A surface crowded with carboxylates is costly to cover: each one that loses its water needs a polar partner in return, while the hydrophobic side chains between them need nonpolar company. This is the problem posed by a site on large ribosomal subunit protein eL31 from a Candidatus Bathyarchaeota archaeon, where acidic loops border partly hydrophobic strands.

Target sequence: MSESNEILLSINLTRVKNVPVPDRREVAIRKIREKASKMFKGKNVIISNELNDYIHSNPRRILKGCLKIKAIVEEDEVLLKLP

Starting antibody Fv: VH: EVQLVESGGGLVQPGGSLRLSCAASGFIVNDRRIHWVRQAPGKGLEWVASIFPYKGKTSYADSVKGRFTISADTSKNTAYLQMNSLRAEDTAVYYCARLAPGGIKVPGGTLPGFSYWGQGTLVTVSS VL: DIQMTQSPSSLSASVGDRVTITCRASQSISDRLAWYQQKPGKAPKLLIYSASNLQSGVPSRFSGSRSGTDFTLTISSLQPEDFATYYCQQLRNGIATFGQGTKVEIK

Folding the sequences together gives this model.
């Protein structure tokens, strides 16, 4: 059986389209990190390699709506992964 | 459901070695910090070591530093405690433990306690 | 390293008594403290996390509080099943520290 308390985030990245195209992927990563830092105060935010690769490989998909992210909360870290 | 099962305990002579296993189910060991906590007969709880496999970060109590090594094998979803140069004072029941899931809705912060424990495995270091 | 000084080391009490157990941290740990109950031959059971939050399934007679670096576990009306050993515990940077424990015995 899987854990019932997995945290699923929806992050709206549509305003990233106001950023010059070459910078959008890194701005998206920064916005994700900023939102997670506010939600999980005092924790070091870790963006998984899989999530990072997804954002860098799919620049148009990240602008089409809310991005779904799984958050794994530990004592001093939060690990952000794809669902 | 989340389960932790320790194994590998037994009787060993001083100076000997033993490897304990913490087999996990219901979660991915690579994503979570796993702790070892021991309890000598009739004594209190003593934290021993932890690992966060995703970052490869390990920590050890001073009493075991240099003698014990914590590790994880993600393919087997198992954490290990390699115990070398064993001494009589290492005699204890060894538990592995993990935090409860954290959450946005947890008041007063995001540090849940250890809610998942194994049944323990006894290590006896005796001549 | 952070040290946890737990008191008393043991106490005797009767059913219905109010029981108070304290832990002091050697430095600020914010509210990052948990309380556990342990009965002989069993793994510890989480009672309180983040200083004052009651774990699911734990009776409401248990409560926790914090004043600076001083933390308190209170049992408002002791029940027969509450005779056990209690531990406080802090966790920071992957390193945990337990108090030495408080044995609550039948008077």
């Amino acid at each position: 059986m899987s854990e019932s308390n997995e945290i699923l985030l929806s992050i709206n990245l549509t305003r990233v389209k106001n950023v010059p195209v070459p910078d959008r992927r890194e701005v998206a990563i920064r916005k994700i990190r900023e939102k997670a830092s506010k939600m999980f105060k005092g924790k070091n935010v870790i963006i998984s390699n899989e999530l990072n690769d997804y954002i860098h490989s799919n620049p148009r998909r990240i602008l089409k709506g809310c991005l779904k992210i799984k958050a794994i909360v530990e004592e001093d870290e939060v690990l952000l992964k794809l669902p | 459901e989340v389960q932790l099962v320790e194994s590998g305990g037994g009787l060993v002579q001083p100076g000997g070695s033993l490897r304990l296993s913490c087999a996990a189910s219901g979660f991915i060991v690579n994503d979570r910090r796993i702790h070892w906590v021991r309890q000598a007969p009739g004594k209190g709880l003593e934290w021993v070591a932890s690992i966060f496999p995703y970052k490869g970060k390990t920590s050890y109590a001073d009493s075991v530093k240099g003698r014990f090594t914590i590790s994880a094998d993600t393919s087997k979803n198992t954490a290990y405690l390699q115990m070398n140069s064993l001494r009589a004072e290492d005699t204890a029941v060894y538990y592995c433990a993990r935090l409860a899931p954290g959450g946005i809705k947890v008041p007063g912060g995001t540090l849940p306690g250890f809610s998942y424990w194994g049944q323990g495995t006894l290590v006896t270091v005796s001549s | 390293d952070i040290q946890m000084t737990q008191s008393p080391s043991s106490l005797s009490a009767s059913v219905g008594d109010r029981v108070t157990i304290t832990c002091r941290a050697s430095q600020s740990i914010s509210d990052r403290l948990a309380w556990y109950q342990q009965k002989p031959g069993k793994a510890p059971k989480l009672l309180i996390y983040s200083a004052s939050n009651l774990q699911s399934g734990v009776p409401s007679r248990f409560s926790g509080s914090r004043s600076g670096t001083d933390f308190t576990l209170t049992i408002s009306s002791l029940q027969p099943e509450d005779f056990a050993t209690y531990y406080c515990q802090q966790l920071r940077n992957g390193i945990a520290t337990f108090g030495q424990g408080t044995k609550v015995e039948i008077k």

All structures and shifts in binding described here come from computation, not experiment. Binder residues carry H: for the heavy chain or L: for the light chain, target residues have no prefix, and numbering is sequential along each chain.

At the start, H:Arg32, H:Arg33, H:Arg98 and L:Arg32 pair with target carboxylates, several of them in the run from Glu74 to Glu77. H:Phe52 and H:Tyr54 lie against Ile46, and H:Ile104 meets Ile7, Met39 and Phe40.

## Variant 1, in CDR-L1

The change L:p.Ser30Asp is predicted to be neutral and is not retained. Neither serine nor aspartate makes a lasting contact, so the added negative charge probably lies too far from the acidic surface to matter.

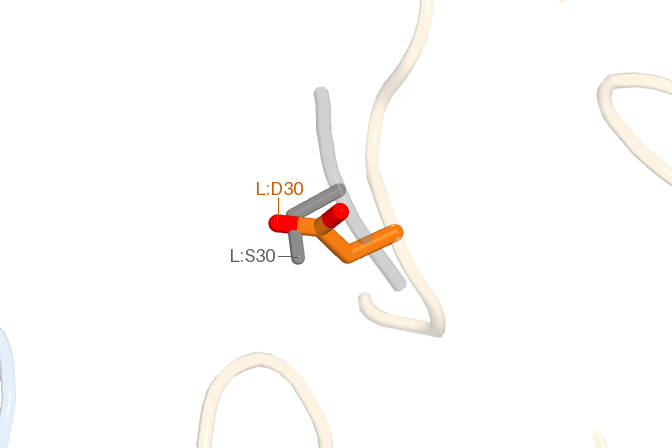
L:p.Ser30Asp, with no target residue near enough to draw; close-ups show the old side chain in gray, the new one in orange and any target residues in blue. Only one of the repeated predictions is pictured each time, with dashes for its possible hydrogen bonds; the description keeps to bonds found in a majority of the models.

## Variant 2, in CDR-L3

With L:p.Gly94Met, the design ranks far lower than the start, and glycine stays. The backbone hydrogen bond at this position moves from Glu75 to Asp76. Elsewhere, H:Arg32 gains Asn5 and Glu6 as partners while H:Val2 leaves Glu3. A long side chain may not fit against the acidic loop without disturbing the alignment of the two backbones.

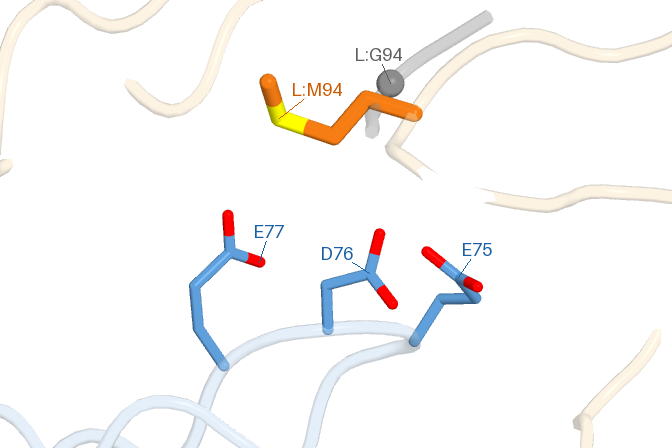
L:p.Gly94Met beside target Glu75, Asp76 and Glu77.

## Variant 3, in CDR-H3

H:p.Gly113Val is expected to enhance affinity and gives the best design so far. Glycine has no stable contact, and valine only grazes Ser4 and Asn5, but the binder settles into a different position. H:Arg32 trades its salt bridge with Glu74 for one with Glu6, H:Ile104 exchanges Ile7 for Val73, and H:Pro101 replaces H:Leu111 against Glu75. Valine restricts the backbone much more than glycine, so the benefit may come from reshaping the loop.

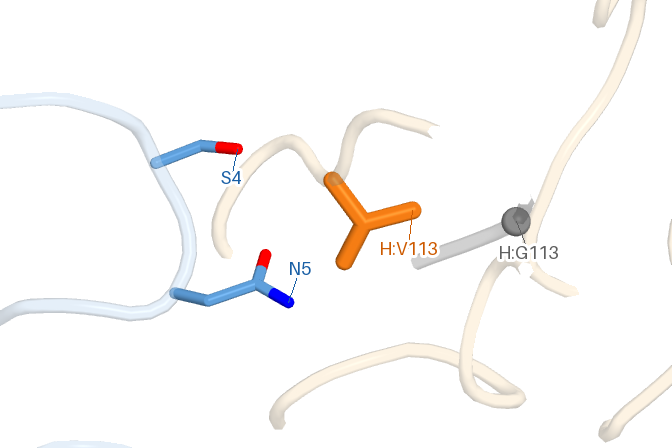
H:p.Gly113Val near target Ser4 and Asn5, with the old binder superimposed on the new pose.

## Variant 4, in CDR-H3

The change H:p.Leu111Ile is predicted to be tolerated, without a gain, so leucine remains. Both isomers rest against Ile7, although the variant loses a backbone hydrogen bond from H:Phe114 to Ser4. This hydrophobic contact seems to accept either branching pattern.

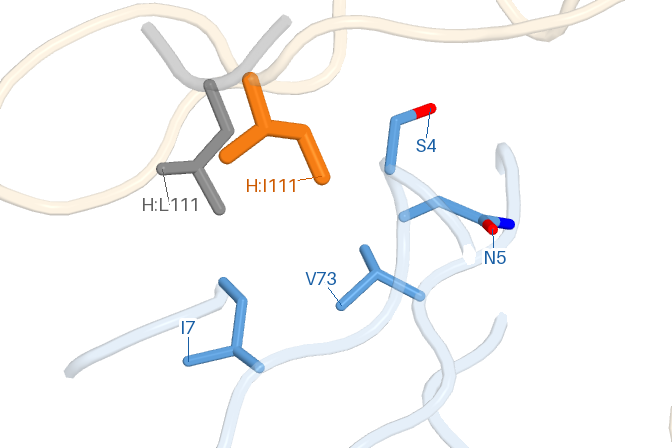
H:p.Leu111Ile among target Ser4, Asn5, Ile7 and Val73.

## Variant 5, in CDR-H3 and CDR-L2

Together, H:p.Ile104Thr and L:p.Asn53Thr score far below the best design so far and are discarded. H:Ile104 lies against Asn5, Phe40 and Val73, whereas the smaller, more polar threonine holds none of them. The binder moves, and contacts with Ile7, Glu74 and Glu75 are lost too. Neither residue at L:53 engages the target, which casts suspicion on the heavy-chain change, but this pair alone cannot separate the two.

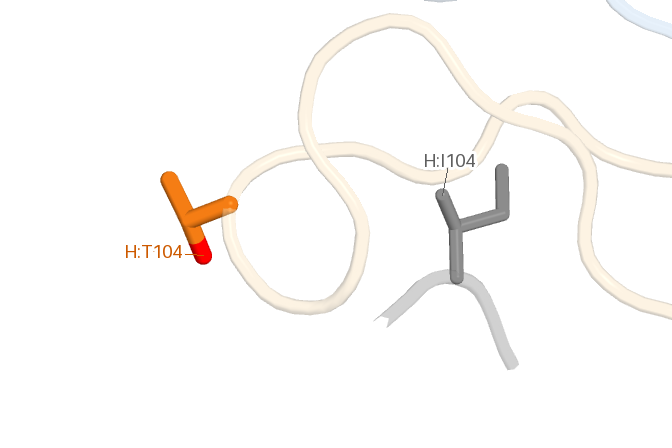
H:p.Ile104Thr, with the old binder overlaid on the new pose and no target residue near enough to draw.

## Variant 6, in CDR-H2

H:p.Lys57Asn is predicted to be severely damaging and is rejected. Lysine forms a salt bridge with Glu77, which the shorter, neutral asparagine cannot replace. Losing that charge pair is a plausible cause, but the variant cannot be placed reliably on the target, so its contacts are unknown.

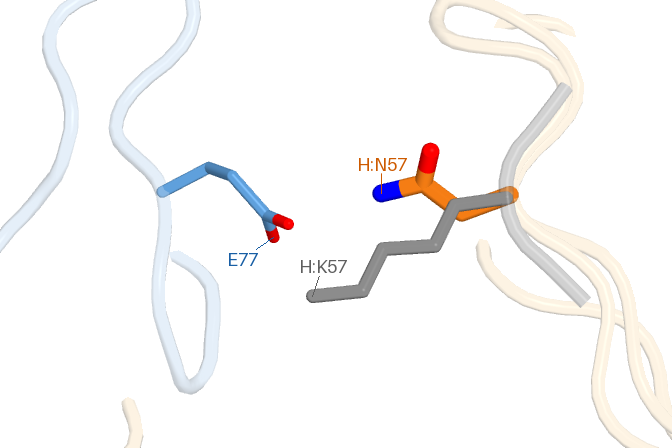
H:p.Lys57Asn with target Glu77.

## Variant 7, in CDR-H2

The variant carrying H:p.Phe52Tyr is expected to be a weaker binder, and phenylalanine is kept. The original ring touches both Ile46 and Glu77, while tyrosine keeps only Glu77. The binder shifts, gaining a salt bridge from H:Arg32 to Glu74 but losing, among other contacts, that of H:Leu111 with Ile7. The added hydroxyl may be hard to accommodate while the ring stays against Ile46.

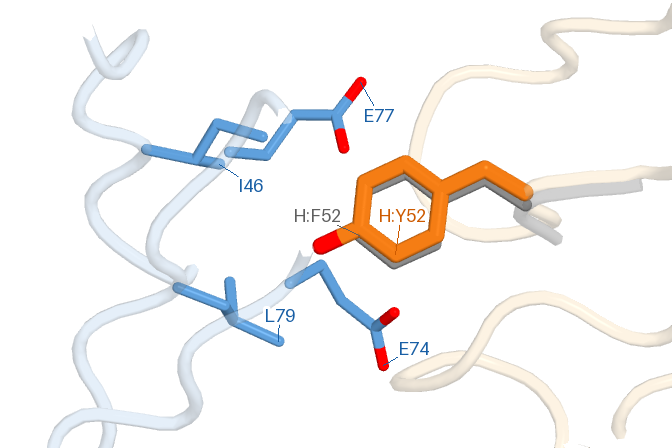
H:p.Phe52Tyr with target Ile46, Glu74, Glu77 and Leu79.

## Variant 8, in CDR-H3

H:p.Tyr116Asn ranks lower than the best design so far and is dropped. Tyrosine brushes Glu3, asparagine has no lasting partner, and the backbone hydrogen bond from H:Arg33 to Glu74 disappears. So light a contact hardly explains the result; the ring may also support the base of the loop.

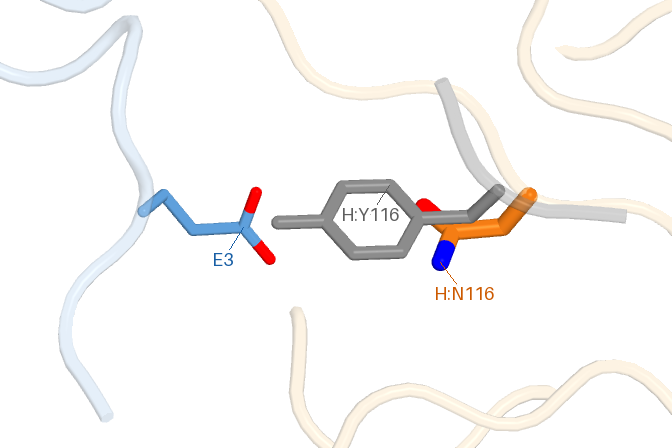
H:p.Tyr116Asn near target Glu3.

## Variant 9, in CDR-H1

The change H:p.Gly26Tyr is expected to reduce affinity sharply and is not adopted. Glycine sits just within reach of Glu3, yet the much larger tyrosine finds no stable contact. The binder is displaced, separating H:Pro101 from Glu75 and H:Ile104 from Val73, although L:Asn93 gains a backbone hydrogen bond to Glu75. Glycine may permit a backbone shape or a close approach that tyrosine does not.

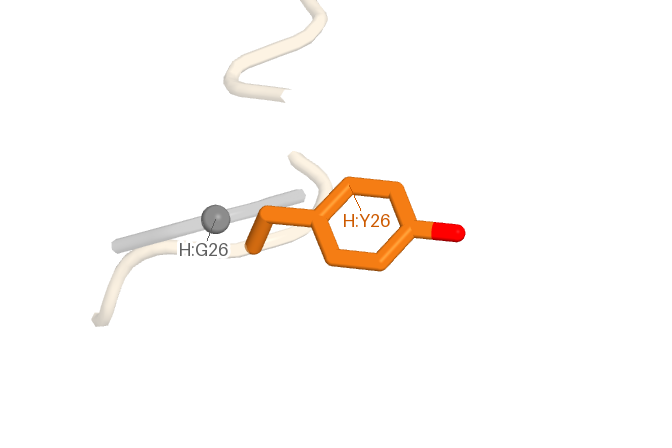
H:p.Gly26Tyr, with no target residue close enough to show.

## Variant 10, in CDR-H3

With H:p.Leu111Pro, the design scores far below the best so far, and leucine again stays. The contact with Ile7 vanishes, the binder moves, and H:Phe114 releases Ser4. Since isoleucine is tolerated here, the likely difficulty is proline's short reach, its constrained backbone, or both.

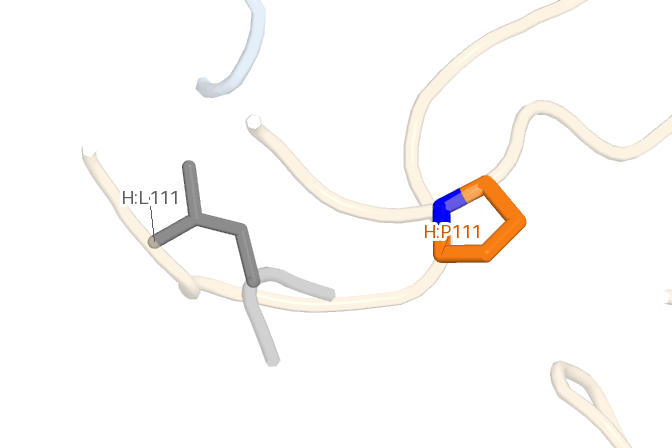
H:p.Leu111Pro, with the old binder superimposed on the new pose and no target residue in drawing range.

## Variant 11, in CDR-L1

The combination of L:p.Ser30Asp and L:p.Arg32His is predicted to be advantageous, and both changes are carried forward. L:Arg32 forms salt bridges with Glu75 and Asp76 but also lies near the positive Lys43. Histidine, smaller and mostly neutral, gives up both the attraction and the repulsion while still touching and hydrogen bonding to Glu75. Elsewhere, H:Arg32 regains Glu74 and H:Phe114 loses its hydrogen bond to Ser4.

L:Asp30 again has no partner. Its neutrality in variant 1 points toward the histidine, though that comparison involves an earlier design, and the mixed contact changes give no clear reason for the gain.

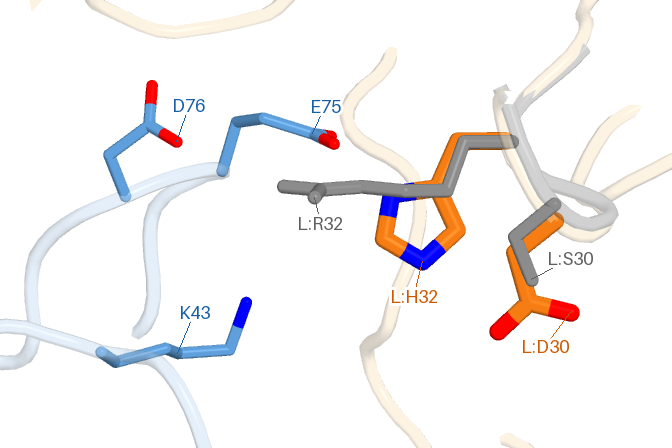
L:p.Arg32His and L:p.Ser30Asp with target Lys43, Glu75 and Asp76.

## Variant 12, in CDR-H1

H:p.Arg33Lys ranks higher and becomes the best design so far. Arginine offers a salt bridge to Glu77 and a backbone hydrogen bond to Glu74. Lysine lies along Glu74 and Glu75 and pairs with both Glu75 and Glu77, suggesting that its compact charged tip fits better between the carboxylates. H:Val106 also gains Phe40, and H:Arg32 and H:Leu111 reach Asn5. In exchange, H:Arg32 leaves Glu74, and H:Gly102 and L:His32 lose hydrogen bonds to Glu75.

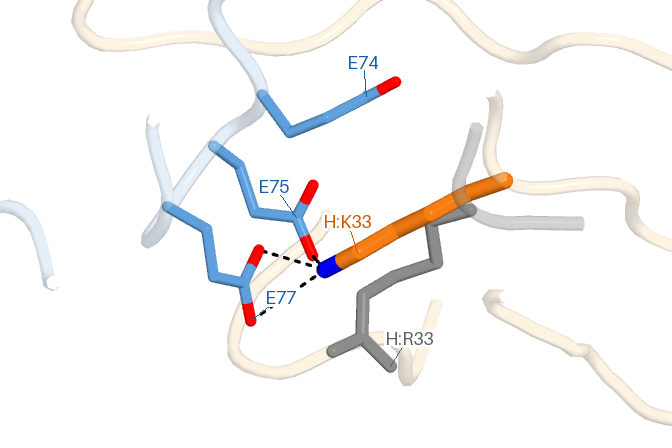
H:p.Arg33Lys beside target Glu74, Glu75 and Glu77.

## Variant 13, in CDR-L2

On its own, L:p.Asn53Thr leaves predicted affinity essentially unchanged and is not kept. Neither side chain engages the target, and a new hydrogen bond from H:Tyr116 to Glu3 brings no evident benefit. This strengthens the inference that the loss in variant 5 comes from replacing H:Ile104.

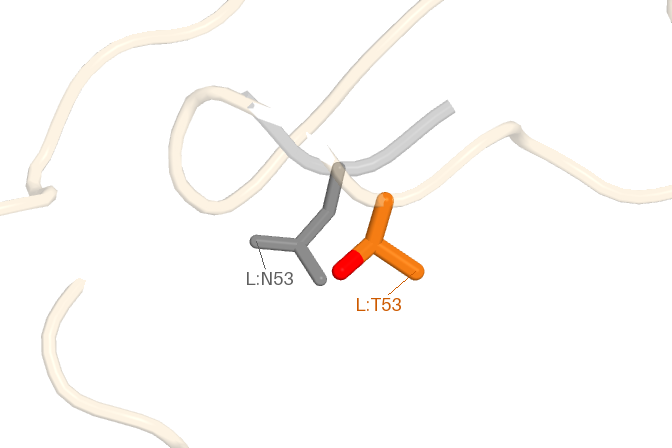
L:p.Asn53Thr, with no target residue near enough to appear.

## Variant 14, in CDR-H1 and CDR-L1

Pairing H:p.Ile28Lys with the reversion L:p.His32Arg gives a design that ranks about level with the best so far, and neither change is retained. H:Ile28 skims Lys81, and lysine puts a like charge beside it. L:His32, by now only lightly touching Glu75 and Asp76, gives way to an arginine that bonds to the Glu75 backbone and pairs with Asp76, again near Lys43. Meanwhile, L:Arg92 loses Asp76. Gains and costs may cancel, or any advantage of histidine may depend on its surroundings.

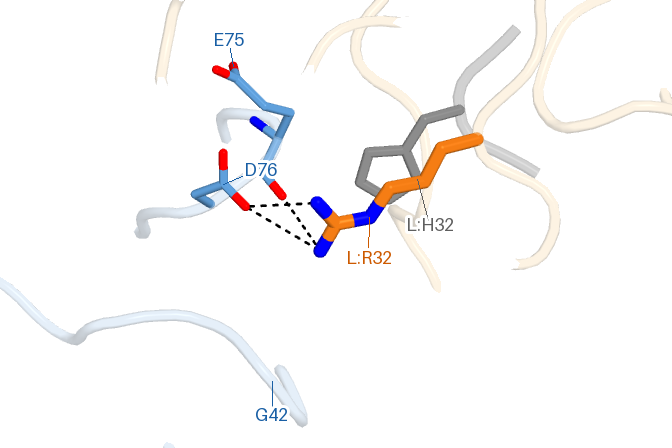
L:p.His32Arg with target Gly42, Glu75 and Asp76.

## Variant 15, in CDR-L3

L:p.Arg92Ala is predicted to be tolerated but no better, so arginine stays. Its salt bridge with Asp76 is replaced by a glancing contact between alanine and Glu75. This ion pair apparently contributes little, perhaps because its attraction only just repays the cost of stripping water from the charges.

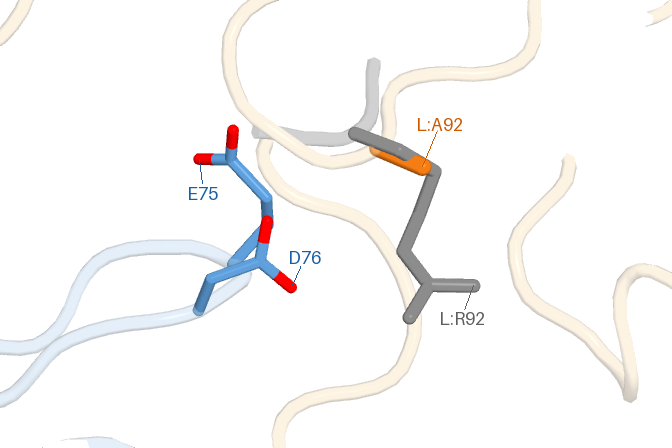
L:p.Arg92Ala near target Glu75 and Asp76.

## Variant 16, in CDR-H3 and CDR-L1

A design with H:p.Ile104Thr and L:p.His32Arg is expected to be a much weaker binder and is set aside. Threonine loses the isoleucine's contact with Val73, and the restored arginine merely brushes Glu75. As the binder shifts, H:Arg32 turns from Ser4 toward Val73 and Glu74, and H:Lys33 and H:Pro101 no longer lie against Glu75. Both variants containing H:Thr104 fare badly, while the reversion is tolerated in variant 14. Lost hydrophobic contact is therefore the likelier cause, although the threonine is never tested alone.

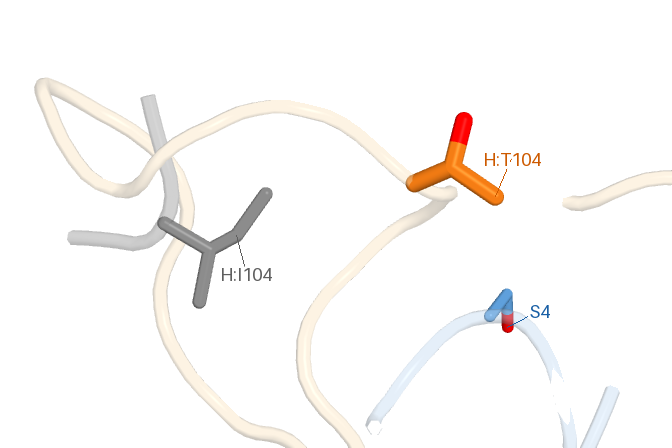
H:p.Ile104Thr with target Ser4, the old binder overlaid on the new pose.

## Variant 17, in CDR-H1 and CDR-H3

The changes H:p.Arg32Leu and H:p.Leu111Phe together are predicted to be highly damaging, and neither is kept. H:Arg32 forms salt bridges with Glu3 and Glu6 and hydrogen bonds with Ser4 and Asn5, whereas leucine only rests against Ile72 and Glu74. Phenylalanine at H:111 abandons Asn5, Ile7 and Val73 for faint contacts with Lys43 and Glu75. The binder moves, and H:Arg98 loses its salt bridge with Glu3. A polar network and a hydrophobic contact disappear at once, so their shares of the loss cannot be told apart.

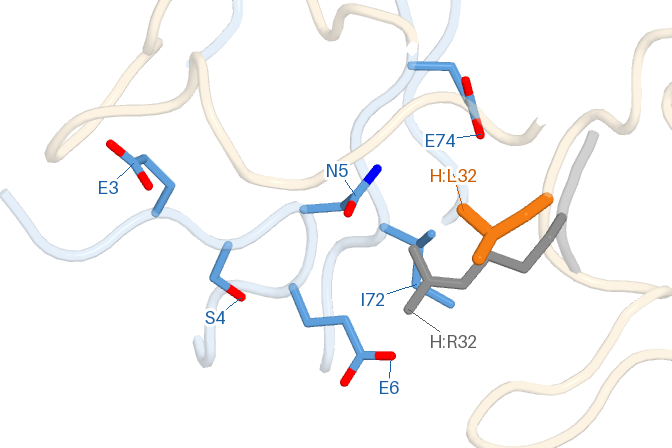
H:p.Arg32Leu among target Glu3, Ser4, Asn5, Glu6, Ile72 and Glu74.

## The resulting design

The best design overall is variant 12, which carries H:p.Arg33Lys, H:p.Gly113Val, L:p.Ser30Asp and L:p.Arg32His. It ranks far higher than the start, and its interface is modelled with confidence.

Final sequence: VH: EVQLVESGGGLVQPGGSLRLSCAASGFIVNDRKIHWVRQAPGKGLEWVASIFPYKGKTSYADSVKGRFTISADTSKNTAYLQMNSLRAEDTAVYYCARLAPGGIKVPGGTLPVFSYWGQGTLVTVSS VL: DIQMTQSPSSLSASVGDRVTITCRASQSIDDHLAWYQQKPGKAPKLLIYSASNLQSGVPSRFSGSRSGTDFTLTISSLQPEDFATYYCQQLRNGIATFGQGTKVEIK

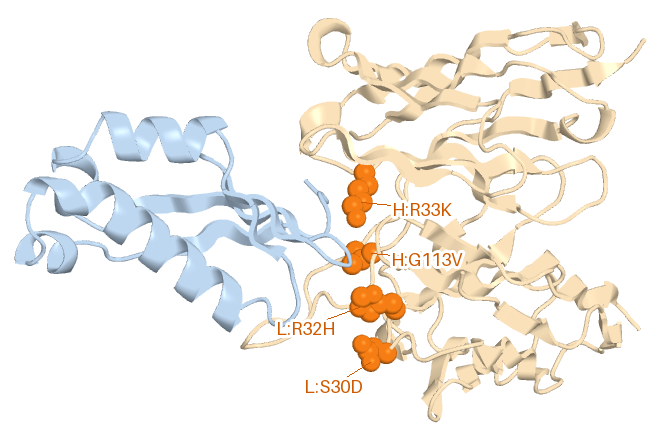
The whole final complex, with the target in pale blue, the binder in pale orange and side chains that differ from the start as orange spheres.

## What the site asks of a binder

The predictions favor positive charge at particular heavy-chain positions. H:Arg32 and H:Arg98 meet the acidic amino-terminal segment, and lysine is preferred to arginine at H:33, facing Glu75 and Glu77. H:Lys57 is also worth keeping, although its salt bridge is not among the final contacts. Charge seems less important on the light chain, where L:32 accepts histidine and L:92 accepts alanine.

For the nonpolar patches, the predictions favor isoleucine at H:104 against Val73, leucine or isoleucine at H:111 against Ile7, and phenylalanine at H:52 against Ile46, beside the untested H:Tyr54. Valine at H:113 and tyrosine at H:116 are preferred despite little direct contact, possibly because they shape CDR-H3. The changes to avoid, on these predictions, are added polarity at H:52 or H:104, proline at H:111, bulky replacements for H:Gly26 or L:Gly94, and removal of the charge at H:57 or, less certainly, H:32.